# Editing a nanobody against GDP-mannose pyrophosphatase

Target, GDP-mannose pyrophosphatase from Pseudomonadota: MRNPEDDHLYEATLSSETVFDGVVIKLFRDRIRLPDGSEGIREYIRHPGAVLIVAQLPDTRLLFVRQFRYALGRSVLELPAGRIDPGEAPGDCARRELLEETGYEARDWRPLGSIHTCVGYSDERIDVYLARELTEVGAEPDDGEFLEILSLTPDAAEQAARDGRVTDAKTLSALFLALPHLRG

Starting nanobody: QVQLVETGGGLVQAGGSLRLSCAASGNTSRIATMGWYRQAPGKQRELVAAISSSGRTNYADSVQGRFTISRDNAKNAVYLQMNSLTPEDTAVYFCNAARLLRHSEYGAKSYWGQGTQVTVSS

Co-folded model of the target and the binder:
Amino acid sequence: MRNPEDDHLYEATLSSETVFDGVVIKLFRDRIRLPDGSEGIREYIRHPGAVLIVAQLPDTRLLFVRQFRYALGRSVLELPAGRIDPGEAPGDCARRELLEETGYEARDWRPLGSIHTCVGYSDERIDVYLARELTEVGAEPDDGEFLEILSLTPDAAEQAARDGRVTDAKTLSALFLALPHLRG
Amino acid sequence: QVQLVETGGGLVQAGGSLRLSCAASGNTSRIATMGWYRQAPGKQRELVAAISSSGRTNYADSVQGRFTISRDNAKNAVYLQMNSLTPEDTAVYFCNAARLLRHSEYGAKSYWGQGTQVTVSS
């Protein structure tokens, strides 16, 4: 059932086809009916969803990770993030990801909302959380994943965003959502 | 870690059949693709057949129509039915599984079995 607010913008699916079923990415191509009755083509990727954690240490610093992003051919500075497993609630995923990537647990969790990273060709949704009252308990990284853990003050993180040292869109968006809660 | 254990290899006469089985154990969540590769002496390892978690299959040209891959997601197992075998099918057959990475979001790690010998005599 579609939102009535969208009636004049709605695009109805006429047919759907999987055109690439890769190890990681599954690409679809749909024929659709545009609001004026004409036909169009939409190519897109479905994504299982992910979480992102703005994790603040008691001394106010935010935890970041650095990992190699093969598609860019270089390392990228990001907030901790990861895919939701089948059947896993986003909040449970956030706790698990924080522990696995950074080795921390947190006693105070606040959802900050959701973001979509690339609405033009993916339904990827990231649920953003603020985590506080962190306790270091030790990391056990998942097999095949390699990352560097570091921390920045909120001011340093904001400066890194403004001067281009952070280019990752989900990280920039999460910092924006978190700012009112980090000031204070 | 994912462990893969192959069974079903052996010696068979040309024109015969064999069925390979492979079971995955350990951390088997997020296994996306499972499949079979083979390596004959002096040759590179080559894909034989692969199957996605939704059941979509892919075959090497040299085995199309003779080999059938199937998968049991509940048992984390993959099977290769090999019919009409020829001496050119002689190789060590390796089970493969690709497990999706969590933190990289768009990657997978490959895991390999120890291999099982298939020998097709004239």

The target site combines nonpolar residues (V23, V24, A50, A81), acids (D21, D85, E124, D142, D143, E145) and bases (R69, R83). The binder engages it mainly through CDR3. Numbering is sequential along each chain.

All structures and binding effects here are computed, not measured. Each round edits the parent, the best design so far.

## Round 1: E105R

Problem: What does reversing a CDR3 charge with E105R do?

Solution: Predicted affinity is essentially unchanged, and the parent stays. Arginine gives up a salt bridge to target R69 and most contact with R83. Removing an acid beside target E124 may compensate.

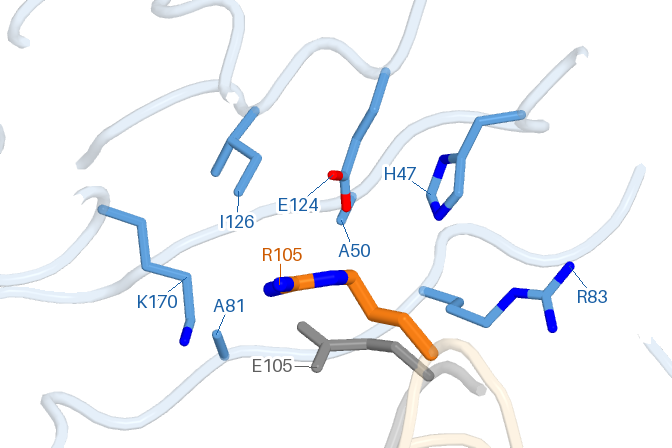
E105R, with the old side chain gray, the new orange, and target residues including R83 and E124 blue. Here and below, any dashes link polar atoms that lie close in one sampled model; some don't hold up in repeat predictions, and the text doesn't count them.

## Round 2: R56K

Problem: Does exchanging bases in CDR2 with R56K matter?

Solution: The edit is predicted to be tolerated but is not kept. Lysine still rests against target D21 without the salt bridge, suggesting that this pairing contributes little.

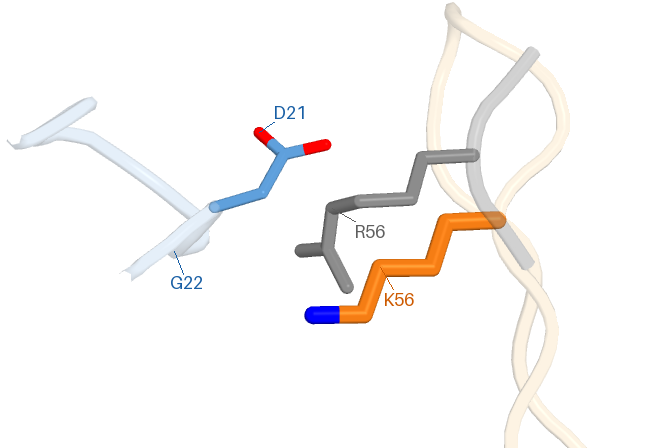
R56K beside target D21 and G22.

## Round 3: L100I and L101W

Problem: How do L100I and L101W fare in CDR3?

Solution: Predicted affinity holds level, so the parent remains. I100 adds packing against target R83, and W101 hydrogen-bonds to the target's D143 backbone. Binder R102 and E105 lose polar contacts, possibly cancelling those gains.

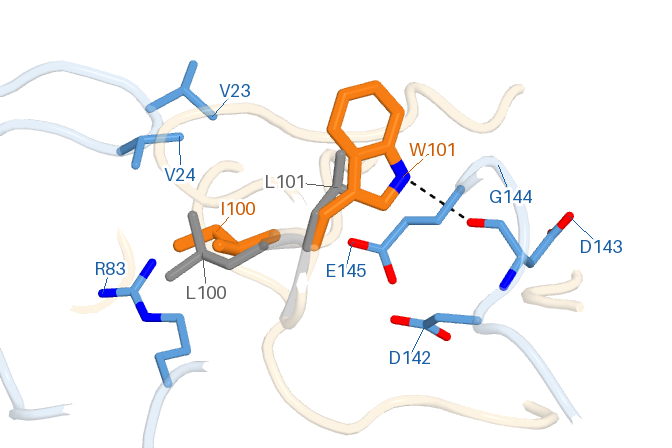
L100I and L101W with target V24, R83 and D143.

## Round 4: A32F

Problem: What follows when A32F puts a ring in CDR1?

Solution: Predicted affinity decreases sharply, and the edit is dropped. Alanine only grazes target V23. Phenylalanine may be too bulky, but no reliable pose emerges to show this.

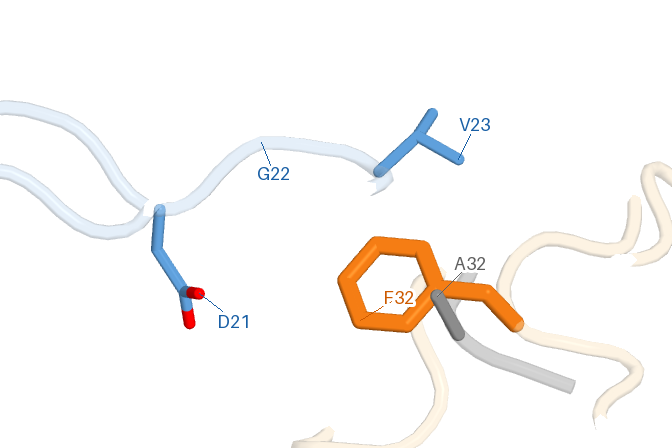
A32F near target D21, G22 and V23.

## Round 5: E105L

Problem: What if E105L makes this CDR3 position nonpolar?

Solution: Predicted affinity increases, giving a new parent. Leucine forfeits the salt bridge to target R69 but keeps its backbone hydrogen bond to R83 and nestles against A50, A81, G82, R83 and K170. Since arginine also removes the acid without benefit, hydrophobic packing probably explains the gain.

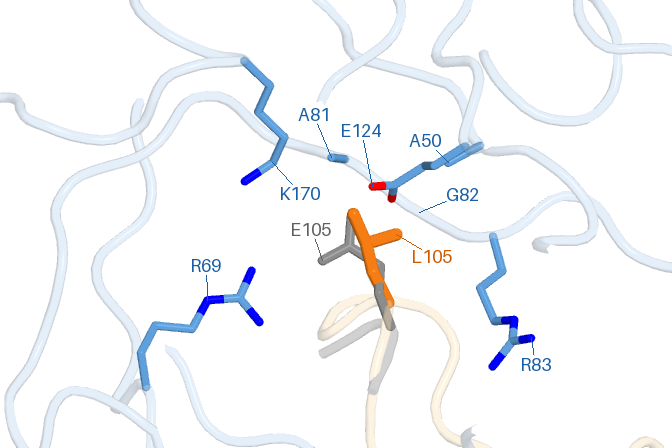
E105L among target A50, A81, R83 and K170.

## Round 6: L105W and G107W

Problem: How does CDR3 respond to two tryptophans, L105W and G107W?

Solution: The pair is predicted to be severely damaging and is discarded. W105 meets target H47 and R83 but loses leucine's other packing, while W107 reaches target Y70. Either ring could be responsible.

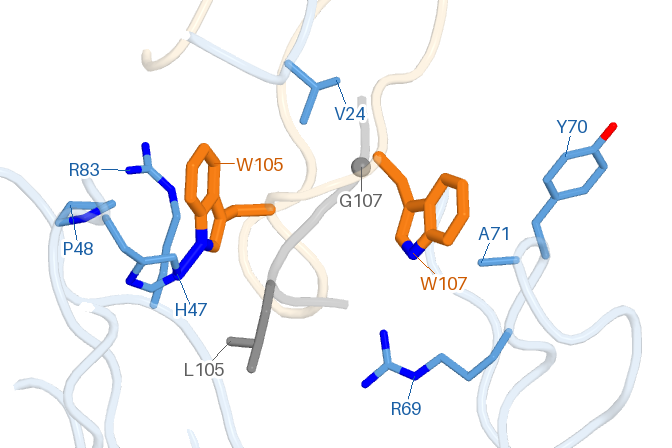
L105W and G107W with target H47, Y70 and R83.

## Round 7: S52T

Problem: Does adding a methyl group in CDR2 through S52T change anything?

Solution: Predicted affinity barely moves, and serine stays. Both residues only brush target D21.

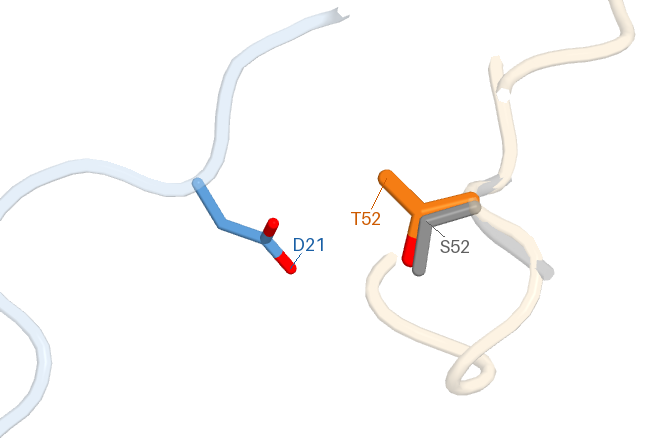
S52T beside target D21.

## Round 8: L100D and R102N

Problem: What happens when L100D and R102N make CDR3 more negative?

Solution: Predicted affinity decreases steeply, so the parent stands. In the parent, L100 lies against target V24, and R102 pairs with target D85 and E100. Extra negative charge may suit this acidic site poorly, but the variant cannot be placed reliably.

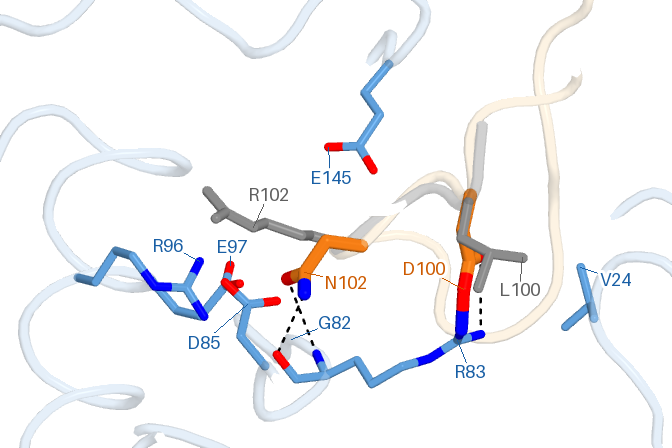
L100D and R102N near target V24, R83 and D85.

## Round 9: A98V and Y106D

Problem: What do A98V and Y106D do to CDR3?

Solution: They are predicted to be strongly damaging, and neither is kept. Position 98 still touches target V23. D106 gains a salt bridge to target R69 but loses tyrosine's contacts with V24, I25, H47 and E124. Losing the ring is the likelier cause, though it is not tested alone.

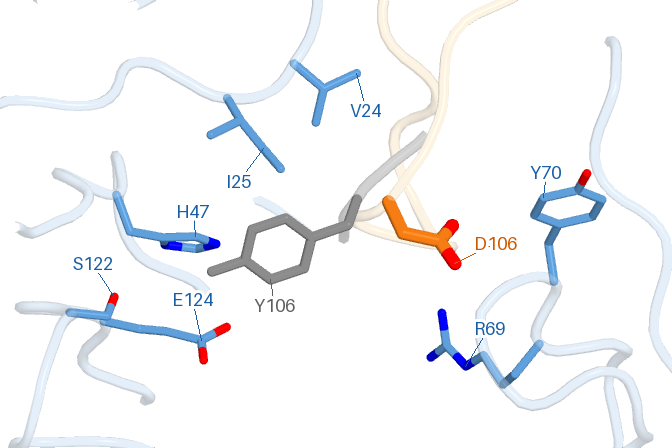
Y106D with target V24, H47, R69 and E124.

## Round 10: R102K and L105W

Problem: How does L105W fare alongside R102K?

Solution: Predicted affinity decreases, leaving the parent in place. W105 retains leucine's contacts this time and adds target I126. K102 keeps the salt bridges but loses the backbone pairing with target R83, while binder Y106 loses packing against target E124. Either loss could matter.

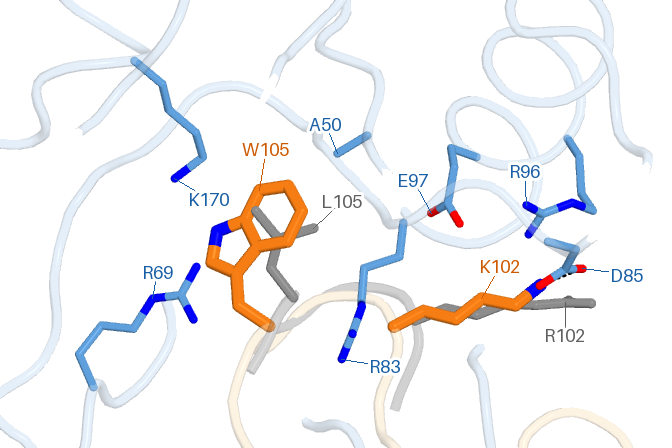
R102K and L105W with target A50, R83 and D85.

## Round 11: A32S and A98D

Problem: What comes of two polar replacements, A32S in CDR1 and A98D in CDR3?

Solution: The pair is predicted to be advantageous and joins the parent. Where alanine hardly reaches target V23, S32 packs against it and hydrogen-bonds to its backbone. D98 preserves contact with the same valine. The new bond is a plausible reason, but neither edit is isolated.

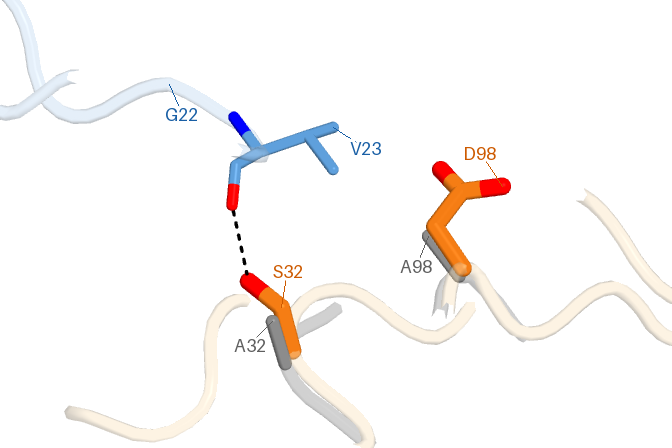
A32S and A98D beside target G22 and V23.

## Round 12: S52D and R99K

Problem: What is the effect of S52D in CDR2 with R99K in CDR3?

Solution: Predicted affinity decreases, and both are dropped. D52 replaces the current parent's hydrogen bond to target D21 with a like-charge approach. K99 loses arginine's salt bridge to target D142. Both changes plausibly cost something.

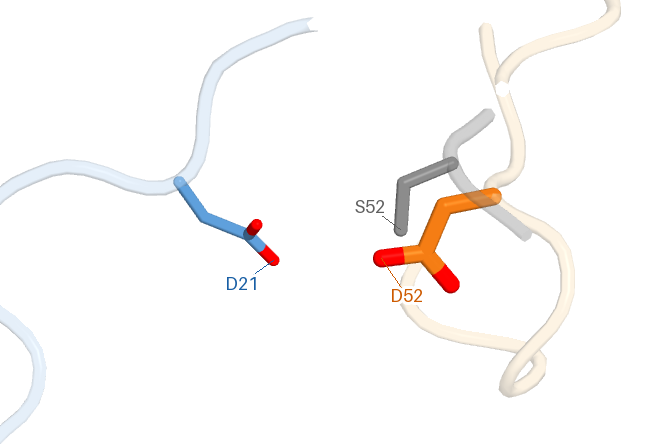
S52D beside target D21.

## Round 13: S54T and R56Q

Problem: How does CDR2 take S54T and R56Q?

Solution: The pair is predicted to be tolerated, without replacing the parent. T54 preserves the hydrogen bond to target D21. Q56 keeps the packing there but loses the salt bridge, which again looks dispensable.

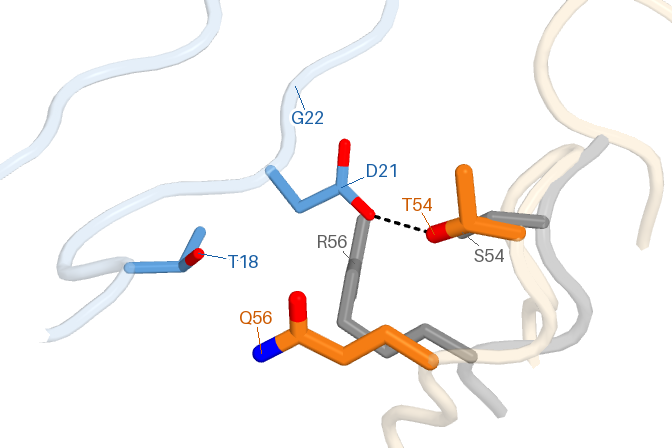
S54T and R56Q with target T18 and D21.

## Round 14: R102S and S104N

Problem: What results from R102S and S104N in CDR3?

Solution: Predicted affinity increases, and both carry forward. S102 surrenders salt bridges to target D85 and E100, keeps the R83 backbone pairing, and adds hydrogen bonds to that backbone and E97. N104 adds a side-chain hydrogen bond to target R69. These bonds may outweigh the losses, as may removing R102's charge beside target R96, although binder R30 now approaches that arginine. Neither edit can take sole credit.

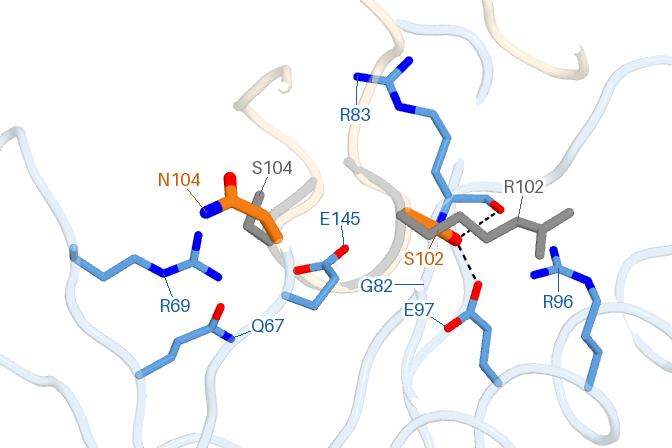
R102S and S104N with target R69, R83, R96 and E97.

## Round 15: G107K

Problem: What does G107K do by giving this CDR3 position a side chain?

Solution: It is predicted to be damaging, so glycine stays. Glycine skims target V24, whereas lysine hydrogen-bonds to Q67 and the F68 backbone. Binder S102 and N104 lose hydrogen bonds, suggesting that the loop is disturbed.

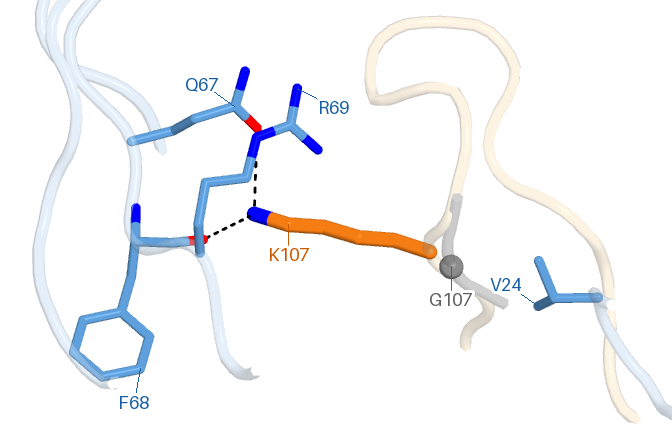
G107K near target Q67, F68 and R69.

## Round 16: S52T

Problem: With S52 now hydrogen-bonded to target D21, what does S52T do?

Solution: Predicted affinity is about the same, and the parent stays. Threonine keeps that bond and adds packing against target D21, without evident benefit.

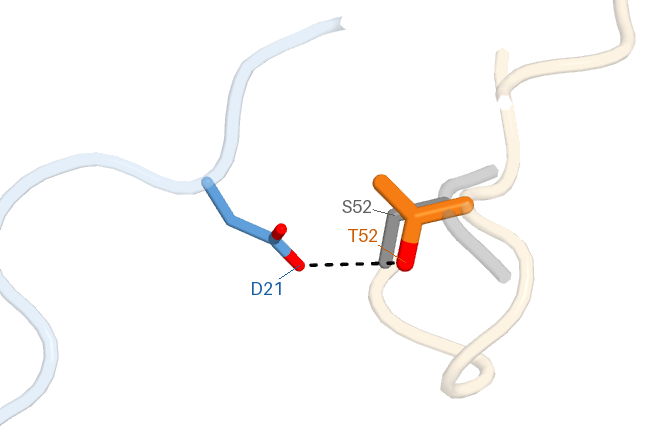
S52T with target D21.

## The resulting design

The best design carries A32S, A98D, R102S, S104N and E105L: QVQLVETGGGLVQAGGSLRLSCAASGNTSRISTMGWYRQAPGKQRELVAAISSSGRTNYADSVQGRFTISRDNAKNAVYLQMNSLTPEDTAVYFCNADRLLSHNLYGAKSYWGQGTQVTVSS

Its predicted affinity increases greatly over the start, and its interface is modelled with moderate confidence.

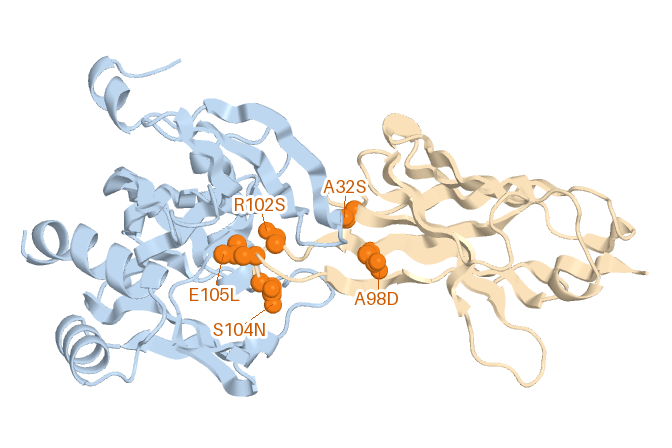
The final complex, with the target pale blue, the binder pale orange and the edited side chains as orange spheres.

## What this target wants

The predictions favor an interface carried by CDR3, most clearly with leucine at binder position 105 against target A50, A81 and G82. They also favor compact polar residues, supported as pairs: S102 with N104, bonding to target R83, E97 and R69, and S32 with D98 at target V23.

Combined edits suggest keeping a hydrophobic side chain at binder position 100, tyrosine at 106, and arginine at 99 facing target D142. In CDR2, small hydroxyl side chains at 52 and 54 suit target D21, while 56 appears not to need its charge.

The predictions disfavor a bulky ring at binder position 32 and large replacements for G107. Tryptophan at 105 and aspartate at 52, 100 or 106 also look best avoided, though each appears only alongside another edit.